# Reading a minibinder's interface with gluconokinase

The starting design is a helical minibinder of 74 residues that rests its first and third helices against gluconokinase from Actinomycetes.

Starting design: MITFKEFMDLIFDEIIEFFEKHKNPTEKEFEELRELTRKMIKKLYEEGNKEVAERAYEIMKAYIDEFYKYYLKN

Target: MRADSIRQSAPRIVVMGVSGCGKSTIGEALGQLLGLPFADADDFHSAANIAKMTGGTSLTDVNRWPWLDAVGQWLGEHDSGAVVACSALRSTYRDRIRTHCPDAYFVHLAGPIVLAVRRVGARRDHYMPSTLVGSQYDTLEALHDEESGTTISFDQPRDAVLEELLVVLNGGARP

Co-folded model of the target and the binder:
């Protein structure tokens, strides 16, 4: 009943959150467990956006809209379901994805800033301030009650995150 | 000698432990965190690892400001 319900629903899942939350790791593992394709939204950026980001210029919302359209289109085109990792930090960004995929289900990997900074610092930027996670926390808007999705703590082991997520998707999935 | 990354890992272990004990810290408790990190940096400086300590001091100022916003201002 529980696992079969998910497979029958053809789930289209966005794993969202700040840098350091584990969205690509969890999203990739979830795709493998469900037998669904997985994509990282960072692979969808235009060459112009990539140049801005590597040149130290922040993206504006005008730059983000085509990118979010591409993410939503990719997700919506998968008749049997799919998983995408996408920061999707503001509700308006999530709304943009939903214009292409109205049944998108958002999994917010949420947790304290100190852990996100520790994870990014330990593995990627060695605590360099130019890549501070803080601006992402300033941007972050938690899932609204009306949004189809769930919030799961990343302040636990990866396997525990996946176990909790699978329980929610099998028994607690609510649009 | 301890590297910058190793020292920052140690500071962040302390910061994580602090916020496990103080989920909704007061201004006073947050000032205690600021003093804790400053003491750790000062100790490293006095032990002779001046370059790592100076770099940690500058970077921790930025992180402490971000944590203040997250924990006290939402």
């Amino acid at each position: 009943m529980r696992a079969d319900s998910i497979r029958q629903s053809a789930p289209r899942i966005v794993v969202m959150g700040v840098s350091g939350c584990g969205k690509s790791t969890i999203g990739e593992a979830l795709g493998q467990l469900l037998g669904l394709p997985f994509a990282d939204a960072d692979d969808f950026h235009s060459a112009a956006n990539i140049a801005k980001m590597t040149g130290g210029t922040s993206l504006t919302d005008v730059n983000r809209w085509p990118w979010l359209d591409a993410v939503g289109q990719w997700l919506g085109e998968h008749d049997s379901g799919a998983v995408v990792a996408c920061s999707a930090l503001r509700s308006t960004y999530r709304d943009r994805i939903r214009t292409h995929c109205p049944d998108a289900y958002f999994v917010h990997l949420a947790g304290p800033i100190v852990l996100a900074v520790r994870r990014v610092g330990a593995r990627r930027d060695h605590y360099m301030p130019s890549t501070l996670v803080g601006s992402q926390y300033d941007t972050l808007e938690a899932l609204h009650d009306e949004e189809s999705g769930t919030t799961i703590s990343f302040d636990q082991p990866r396997d525990a995150v996946l176990e909790e997520l699978l329980v929610v998707l099998n028994g607690g999935a609510r649009p | 000698m301890i590297t910058f990354k190793e020292f920052m890992d140690l500071i962040f272990d302390e910061i994580i432990e602090f916020f496990e004990k103080h989920k909704n810290p007061t201004e006073k408790e947050f000032e205690e965190l600021r003093e804790l990190t400053r003491k750790m940096i000062k100790k490293l400086y006095e032990e002779g690892n001046k370059e790592v300590a100076e770099r940690a001091y500058e970077i921790m100022k930025a992180y402490i400001d971000e944590f203040y916003k997250y924990y006290l201002k939402n």

Hydrophobic binder side chains cover Val114 and Val117 on a target helix and Tyr127 on a target loop, while the binder's Asp9 and Asp13 form salt bridges with target Arg118. Throughout, residues numbered above 100 are the target's, and the rest are the binder's. All structures and binding effects here are computed, not measured.

## Phe12 to Tyr, Tyr63 to Phe, Phe67 to Leu

Phe12, Tyr63 and Phe67 all touch Val117. What if they become Tyr, Phe and Leu, respectively? Computed binding goes down sharply, and no reliable placement emerges. No single mutation can take the blame.

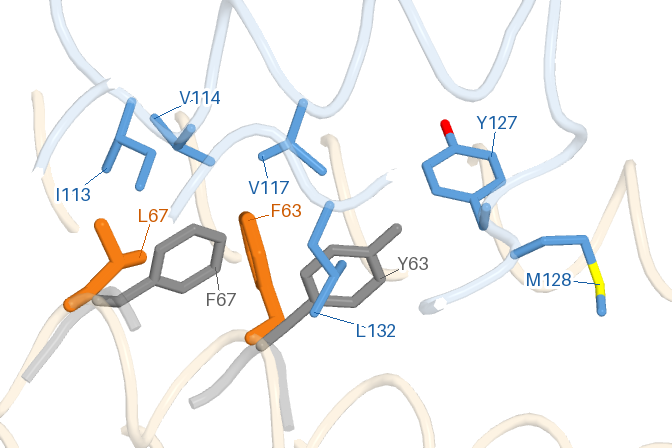
Tyr63 to Phe and Phe67 to Leu are overlaid on the earlier pose, old side chains gray, new ones orange, and target residues, including Val117 and Tyr127, blue. Here and below, any dashes link polar atoms that lie close in one sampled model; the text follows the consensus of the predictions, so the two can differ.

## Phe12 to Tyr, Ile16 to Glu

On the first helix, Phe12 and Ile16 both meet Val114 and Arg118. How do Tyr12 and Glu16 compare? Computed binding goes down. Glu16 forms a salt bridge with Arg118 but leaves Val114 and Leu115, and Tyr12 loses Val117. The charge pair probably cannot repay the lost hydrophobic contact.

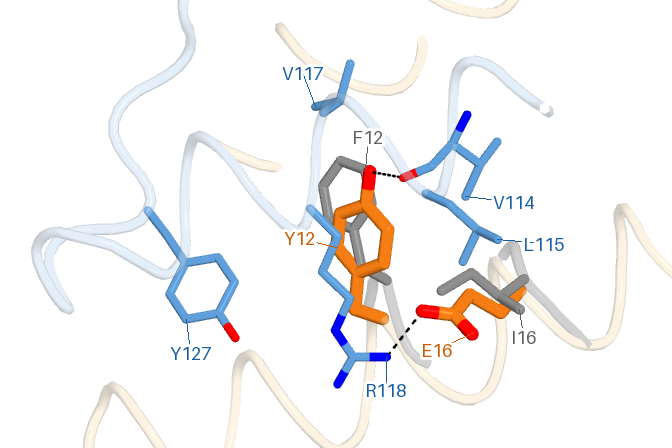
Phe12 to Tyr and Ile16 to Glu appear with Val114, Leu115 and Arg118.

## Phe4 to Val, Ile16 to Asn, Tyr71 to Ile

Phe4 touches Tyr127, Ile16 covers Val114 and Leu115, and Tyr71 grazes Ile113. What do Val4, Asn16 and Ile71 bring? Computed binding falls steeply, leaving the pose uncertain. Reduced hydrophobic surface is a plausible cause.

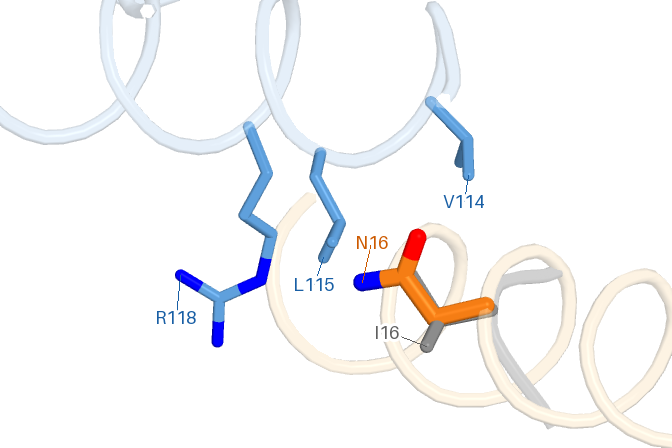
Ile16 to Asn is overlaid on the earlier pose beside Val114, Leu115 and Arg118.

## Phe4 to Leu, Phe67 to Leu

Phe4 lies against Tyr127, and Phe67 against Ile113, Val114 and Val117. What happens with leucine at both? Computed binding goes far down, without a dependable pose. The smaller side chains may fill these spaces less well.

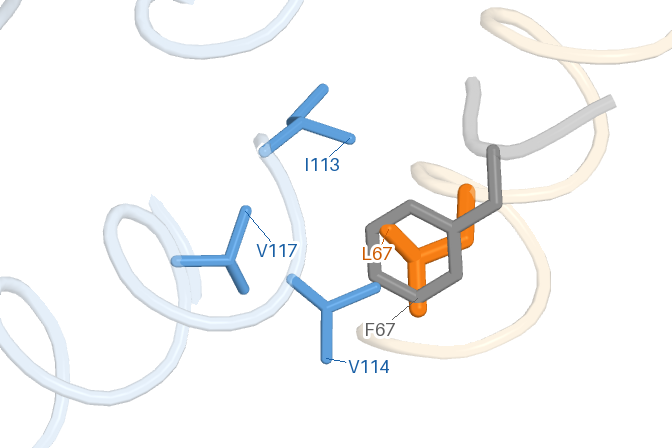
Phe67 to Leu appears with Ile113, Val114 and Val117.

## Ile59 to Gly

Ile59, on the third helix, leans on Pro129. What if glycine removes its side chain? Computed binding goes up, making this the best design so far. Gly59 only brushes Pro129, so the contacts do not explain the gain, though less bulk may give the target loop room. Gly59 is carried forward.

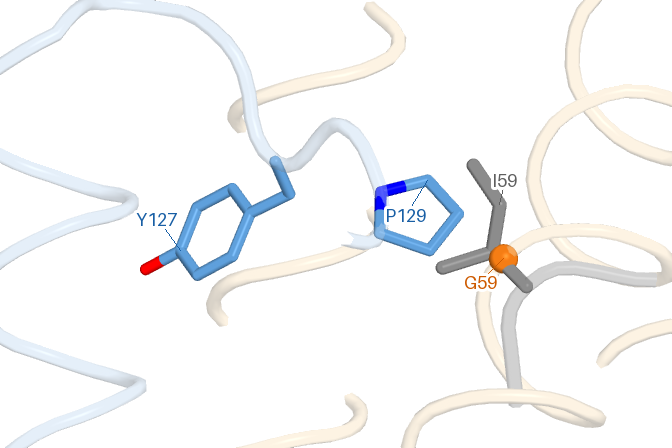
Ile59 to Gly appears with Tyr127 and Pro129.

## Phe12 to Tyr

Phe12 sits among Val114, Val117, Arg118 and Tyr127. What does tyrosine alone do here? Computed binding drops heavily, and the binder cannot be placed reliably. In these surroundings, the added hydroxyl may be costly to bury.

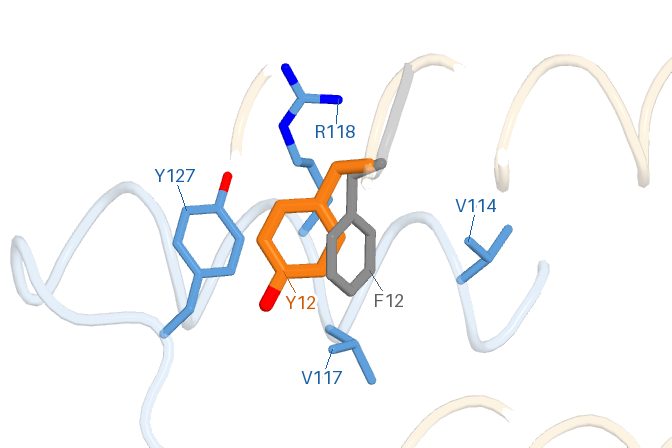
Phe12 to Tyr is overlaid on the earlier pose among Val114, Val117, Arg118 and Tyr127.

## Phe67 to Leu

Phe67 spans Ile113, Val114 and Val117. How does leucine fare by itself? Computed binding goes down a long way. Leu67 misses Val117, and Phe12 loses Val114, although Glu66 gains a hydrogen bond to the Gly134 backbone. In this pose, leucine seems too short to cover the patch.

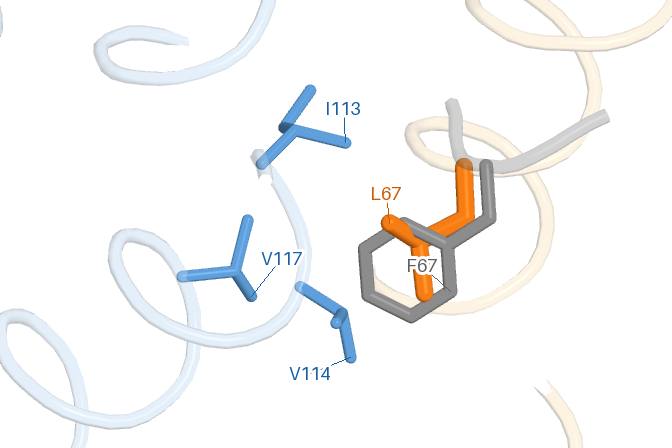
Phe67 to Leu is shown beside Ile113, Val114 and Val117.

## Tyr63 to Phe, Phe67 to Leu

Tyr63 hydrogen-bonds to the backbone of Tyr127 and Met128, while Phe67 covers the target helix. What about Phe63 with Leu67? The result is a large fall in computed binding. Phe63 touches more of the loop, including Gly121 and Pro129, but cannot make those hydrogen bonds, and Leu67 again misses Val117. Both losses may contribute.

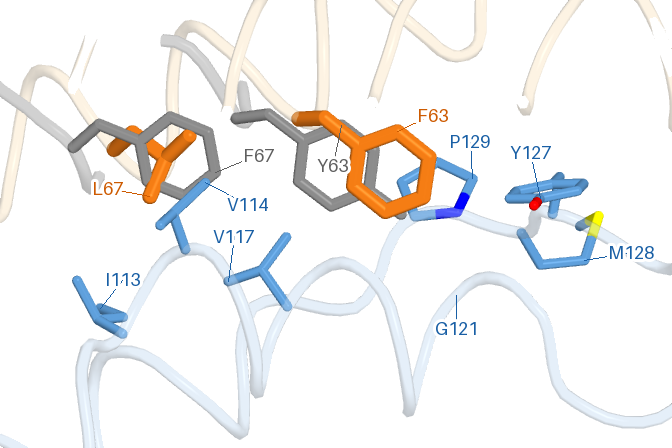
Tyr63 to Phe and Phe67 to Leu appear with Val117, Gly121, Tyr127 and Pro129.

## Phe4 to Tyr, Tyr63 to Phe, Phe67 to Leu

Suppose Phe4, against Tyr127, becomes tyrosine alongside those same two mutations. What follows? Computed binding ends far below the best design so far. Tyr4 keeps the Tyr127 contact, Phe63 and Leu67 sit as in the previous design, and Lys69 loses its salt bridge with Asp138. Tyr4 apparently cannot offset the pair.

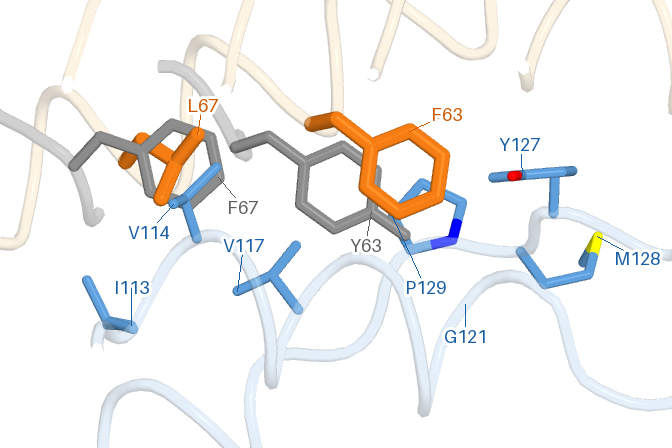
Tyr63 to Phe and Phe67 to Leu are shown with Val114, Val117, Tyr127 and Met128.

## Phe4 to Met, Phe19 to Glu

Phe4 meets Tyr127, and Phe19, farther along the first helix, meets Val114. How do Met4 and Glu19 fare? Computed binding goes down sharply, with no trustworthy pose. A charge beside hydrophobic Val114 is a possible cause, but is not tested alone.

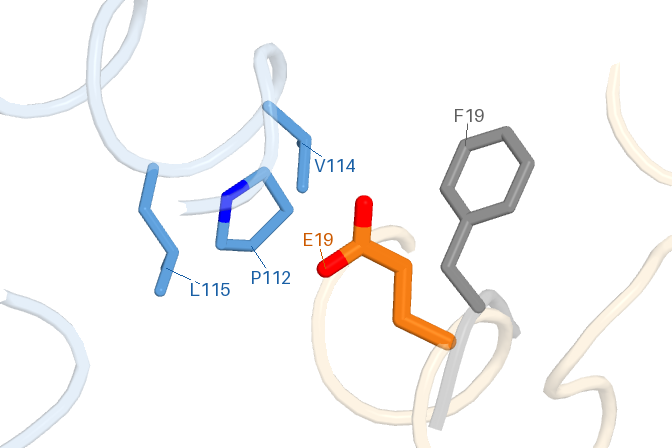
Phe19 to Glu is overlaid on the earlier pose near Pro112, Val114 and Leu115.

## Phe4 to Pro, Ile15 to Glu, Phe19 to Asn

Ile15 and Phe19 share Val114, while Phe4 touches Tyr127. What comes of Pro4, Glu15 and Asn19? Computed binding plunges, and the placement is unresolved. Proline may disturb the helix, and polar side chains probably cover valine poorly.

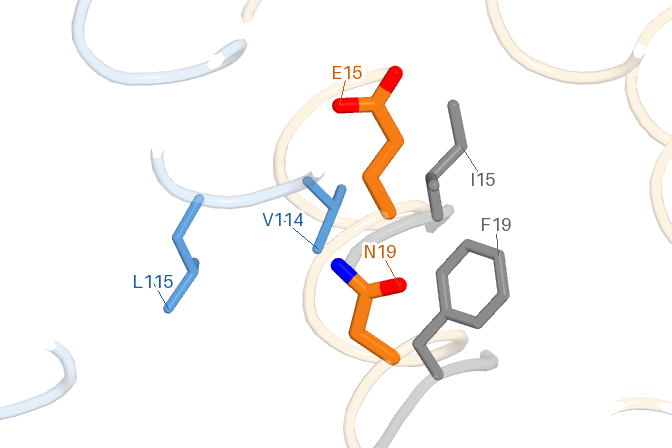
Ile15 to Glu and Phe19 to Asn are overlaid on the earlier pose beside Val114 and Leu115.

## Phe4 to Tyr, Arg55 to Lys

Phe4 rests on Tyr127, while Arg55, on the third helix, has no lasting target contact. What do Tyr4 and Lys55 change? Computed binding goes up, and both are carried forward. Tyr4 keeps its contact and adds a hydrogen bond to the Tyr127 backbone, while Lys55 reaches Met128. Either could help hold the loop.

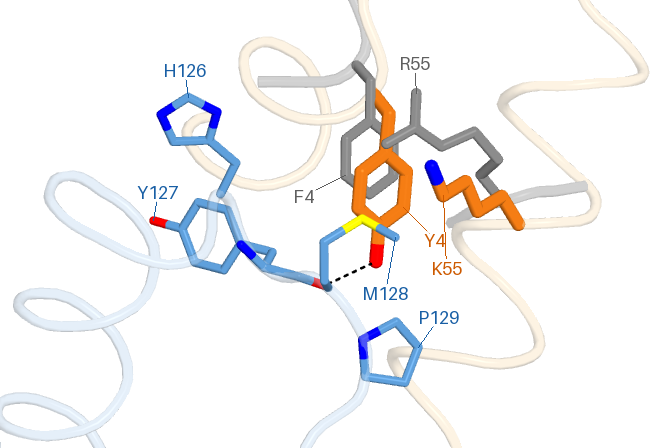
Phe4 to Tyr and Arg55 to Lys appear with His126, Tyr127, Met128 and Pro129.

## Tyr63 to Phe

In the best design so far, Tyr63 touches Val117 and Tyr127 without its earlier hydrogen bonds. What if phenylalanine takes its place? Computed binding goes far down, and the pose becomes uncertain. The hydroxyl seems to matter, although the contacts do not show why.

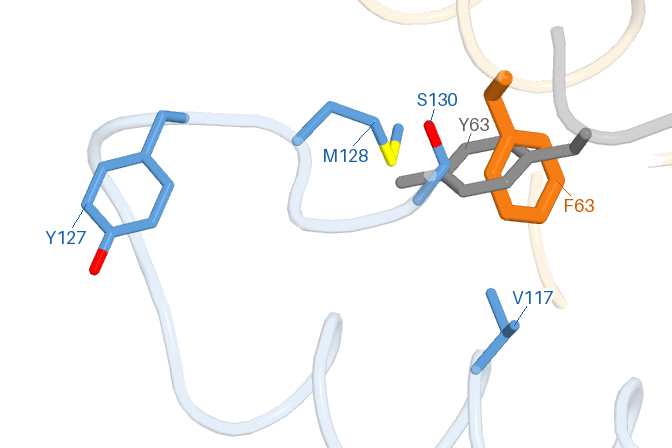
Tyr63 to Phe appears with Val117, Tyr127, Met128 and Ser130.

## Tyr63 to Glu

How does glutamate do in Tyr63's place between Val117 and Tyr127? Computed binding again falls steeply, with no reliable placement. Polarity alone appears insufficient, perhaps because this space also needs a ring.

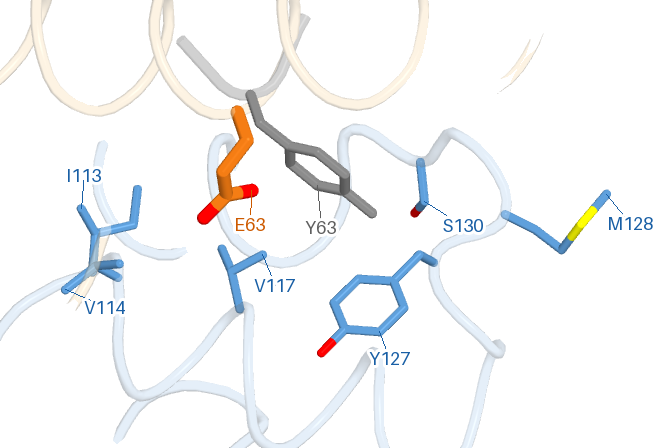
Tyr63 to Glu is overlaid on the earlier pose near Val114, Val117 and Tyr127.

## Ile11 to Leu, Tyr63 to Phe

Ile11, on the first helix, makes no consistent target contact, whereas Tyr63 meets Val117 and Tyr127. What about Leu11 with Phe63? Computed binding goes down greatly. Leu11 stays off the interface, and Phe63 adds Met128 and Pro129, but Lys55 loses Met128 and Lys5 loses Ala122 and Tyr127. The missing hydroxyl is the likelier cause.

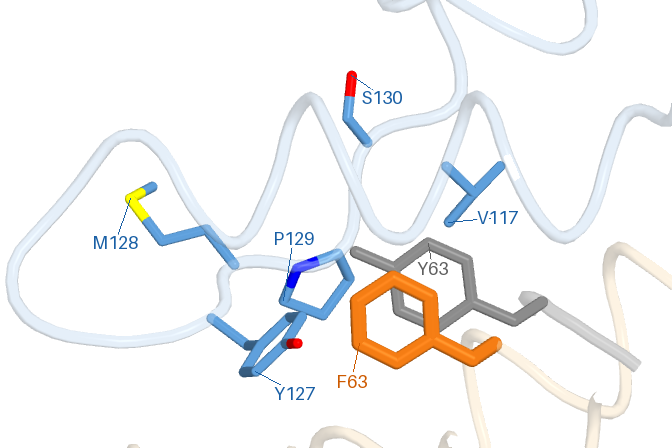
Tyr63 to Phe is shown beside Val117, Tyr127, Met128 and Pro129.

## Phe12 to Tyr, Glu46 to Asp, Phe67 to Leu

Phe12 and Phe67 share Val114 and Val117, while Glu46, on the second helix, has no regular target partner. What happens with Tyr12, Asp46 and Leu67? Computed binding goes up, and all three are kept.

The binder shifts. Tyr12 leaves the valines and lies against Arg118, Ala122 and Tyr127, Leu67 reaches both valines, and Tyr4 moves onto Arg124, Asp125 and His126. Asp46 remains off the interface. Tyr12 and Leu67 each lowered computed binding alone, so the new pose may be what accommodates them. Whether it arises from their pairing, from Asp46 or from the inherited Tyr4 and Lys55 is unresolved.

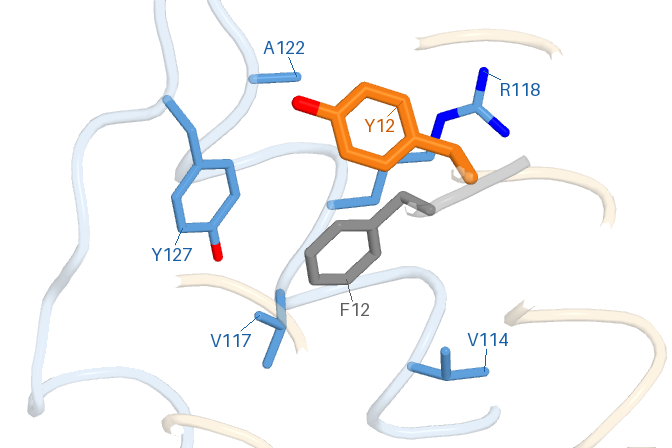
Phe12 to Tyr appears with Val114, Val117, Arg118, Ala122 and Tyr127.

## What this target wants from a binder

This last design is the best overall, with computed binding far above the start and a confidently predicted interface. It carries Phe4 to Tyr, Phe12 to Tyr, Glu46 to Asp, Arg55 to Lys, Ile59 to Gly and Phe67 to Leu.

Final design: MITYKEFMDLIYDEIIEFFEKHKNPTEKEFEELRELTRKMIKKLYDEGNKEVAEKAYEGMKAYIDELYKYYLKN

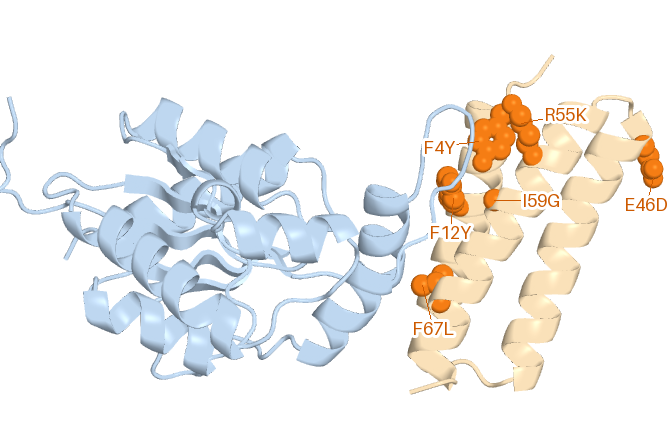
The final complex shows the target in pale blue, the binder in pale orange and the mutated side chains as orange spheres.

The predictions favor hydrophobic cover for the target helix from Ile113 to Val117, supplied by binder Ile16, Phe19, Leu67, Tyr70 and Tyr71, with acidic Asp9 and Asp13 pairing with Arg118. Around the target loop, they favor tyrosines, which offer both a ring and a hydroxyl. Tyr4 hydrogen-bonds to the Tyr127 backbone, while Tyr63 touches Tyr127 and, in the final pose, hydrogen-bonds to the Val114 backbone. At position 59, glycine is preferred to isoleucine.

The predictions argue against replacing Tyr63 and, less directly, against polar residues at 15, 16 and 19 or nonaromatic ones at 4, which appear only alongside other mutations. Positions 12 and 67 depend on context: phenylalanines suit the earlier pose, while tyrosine and leucine are favored only together in the shifted one.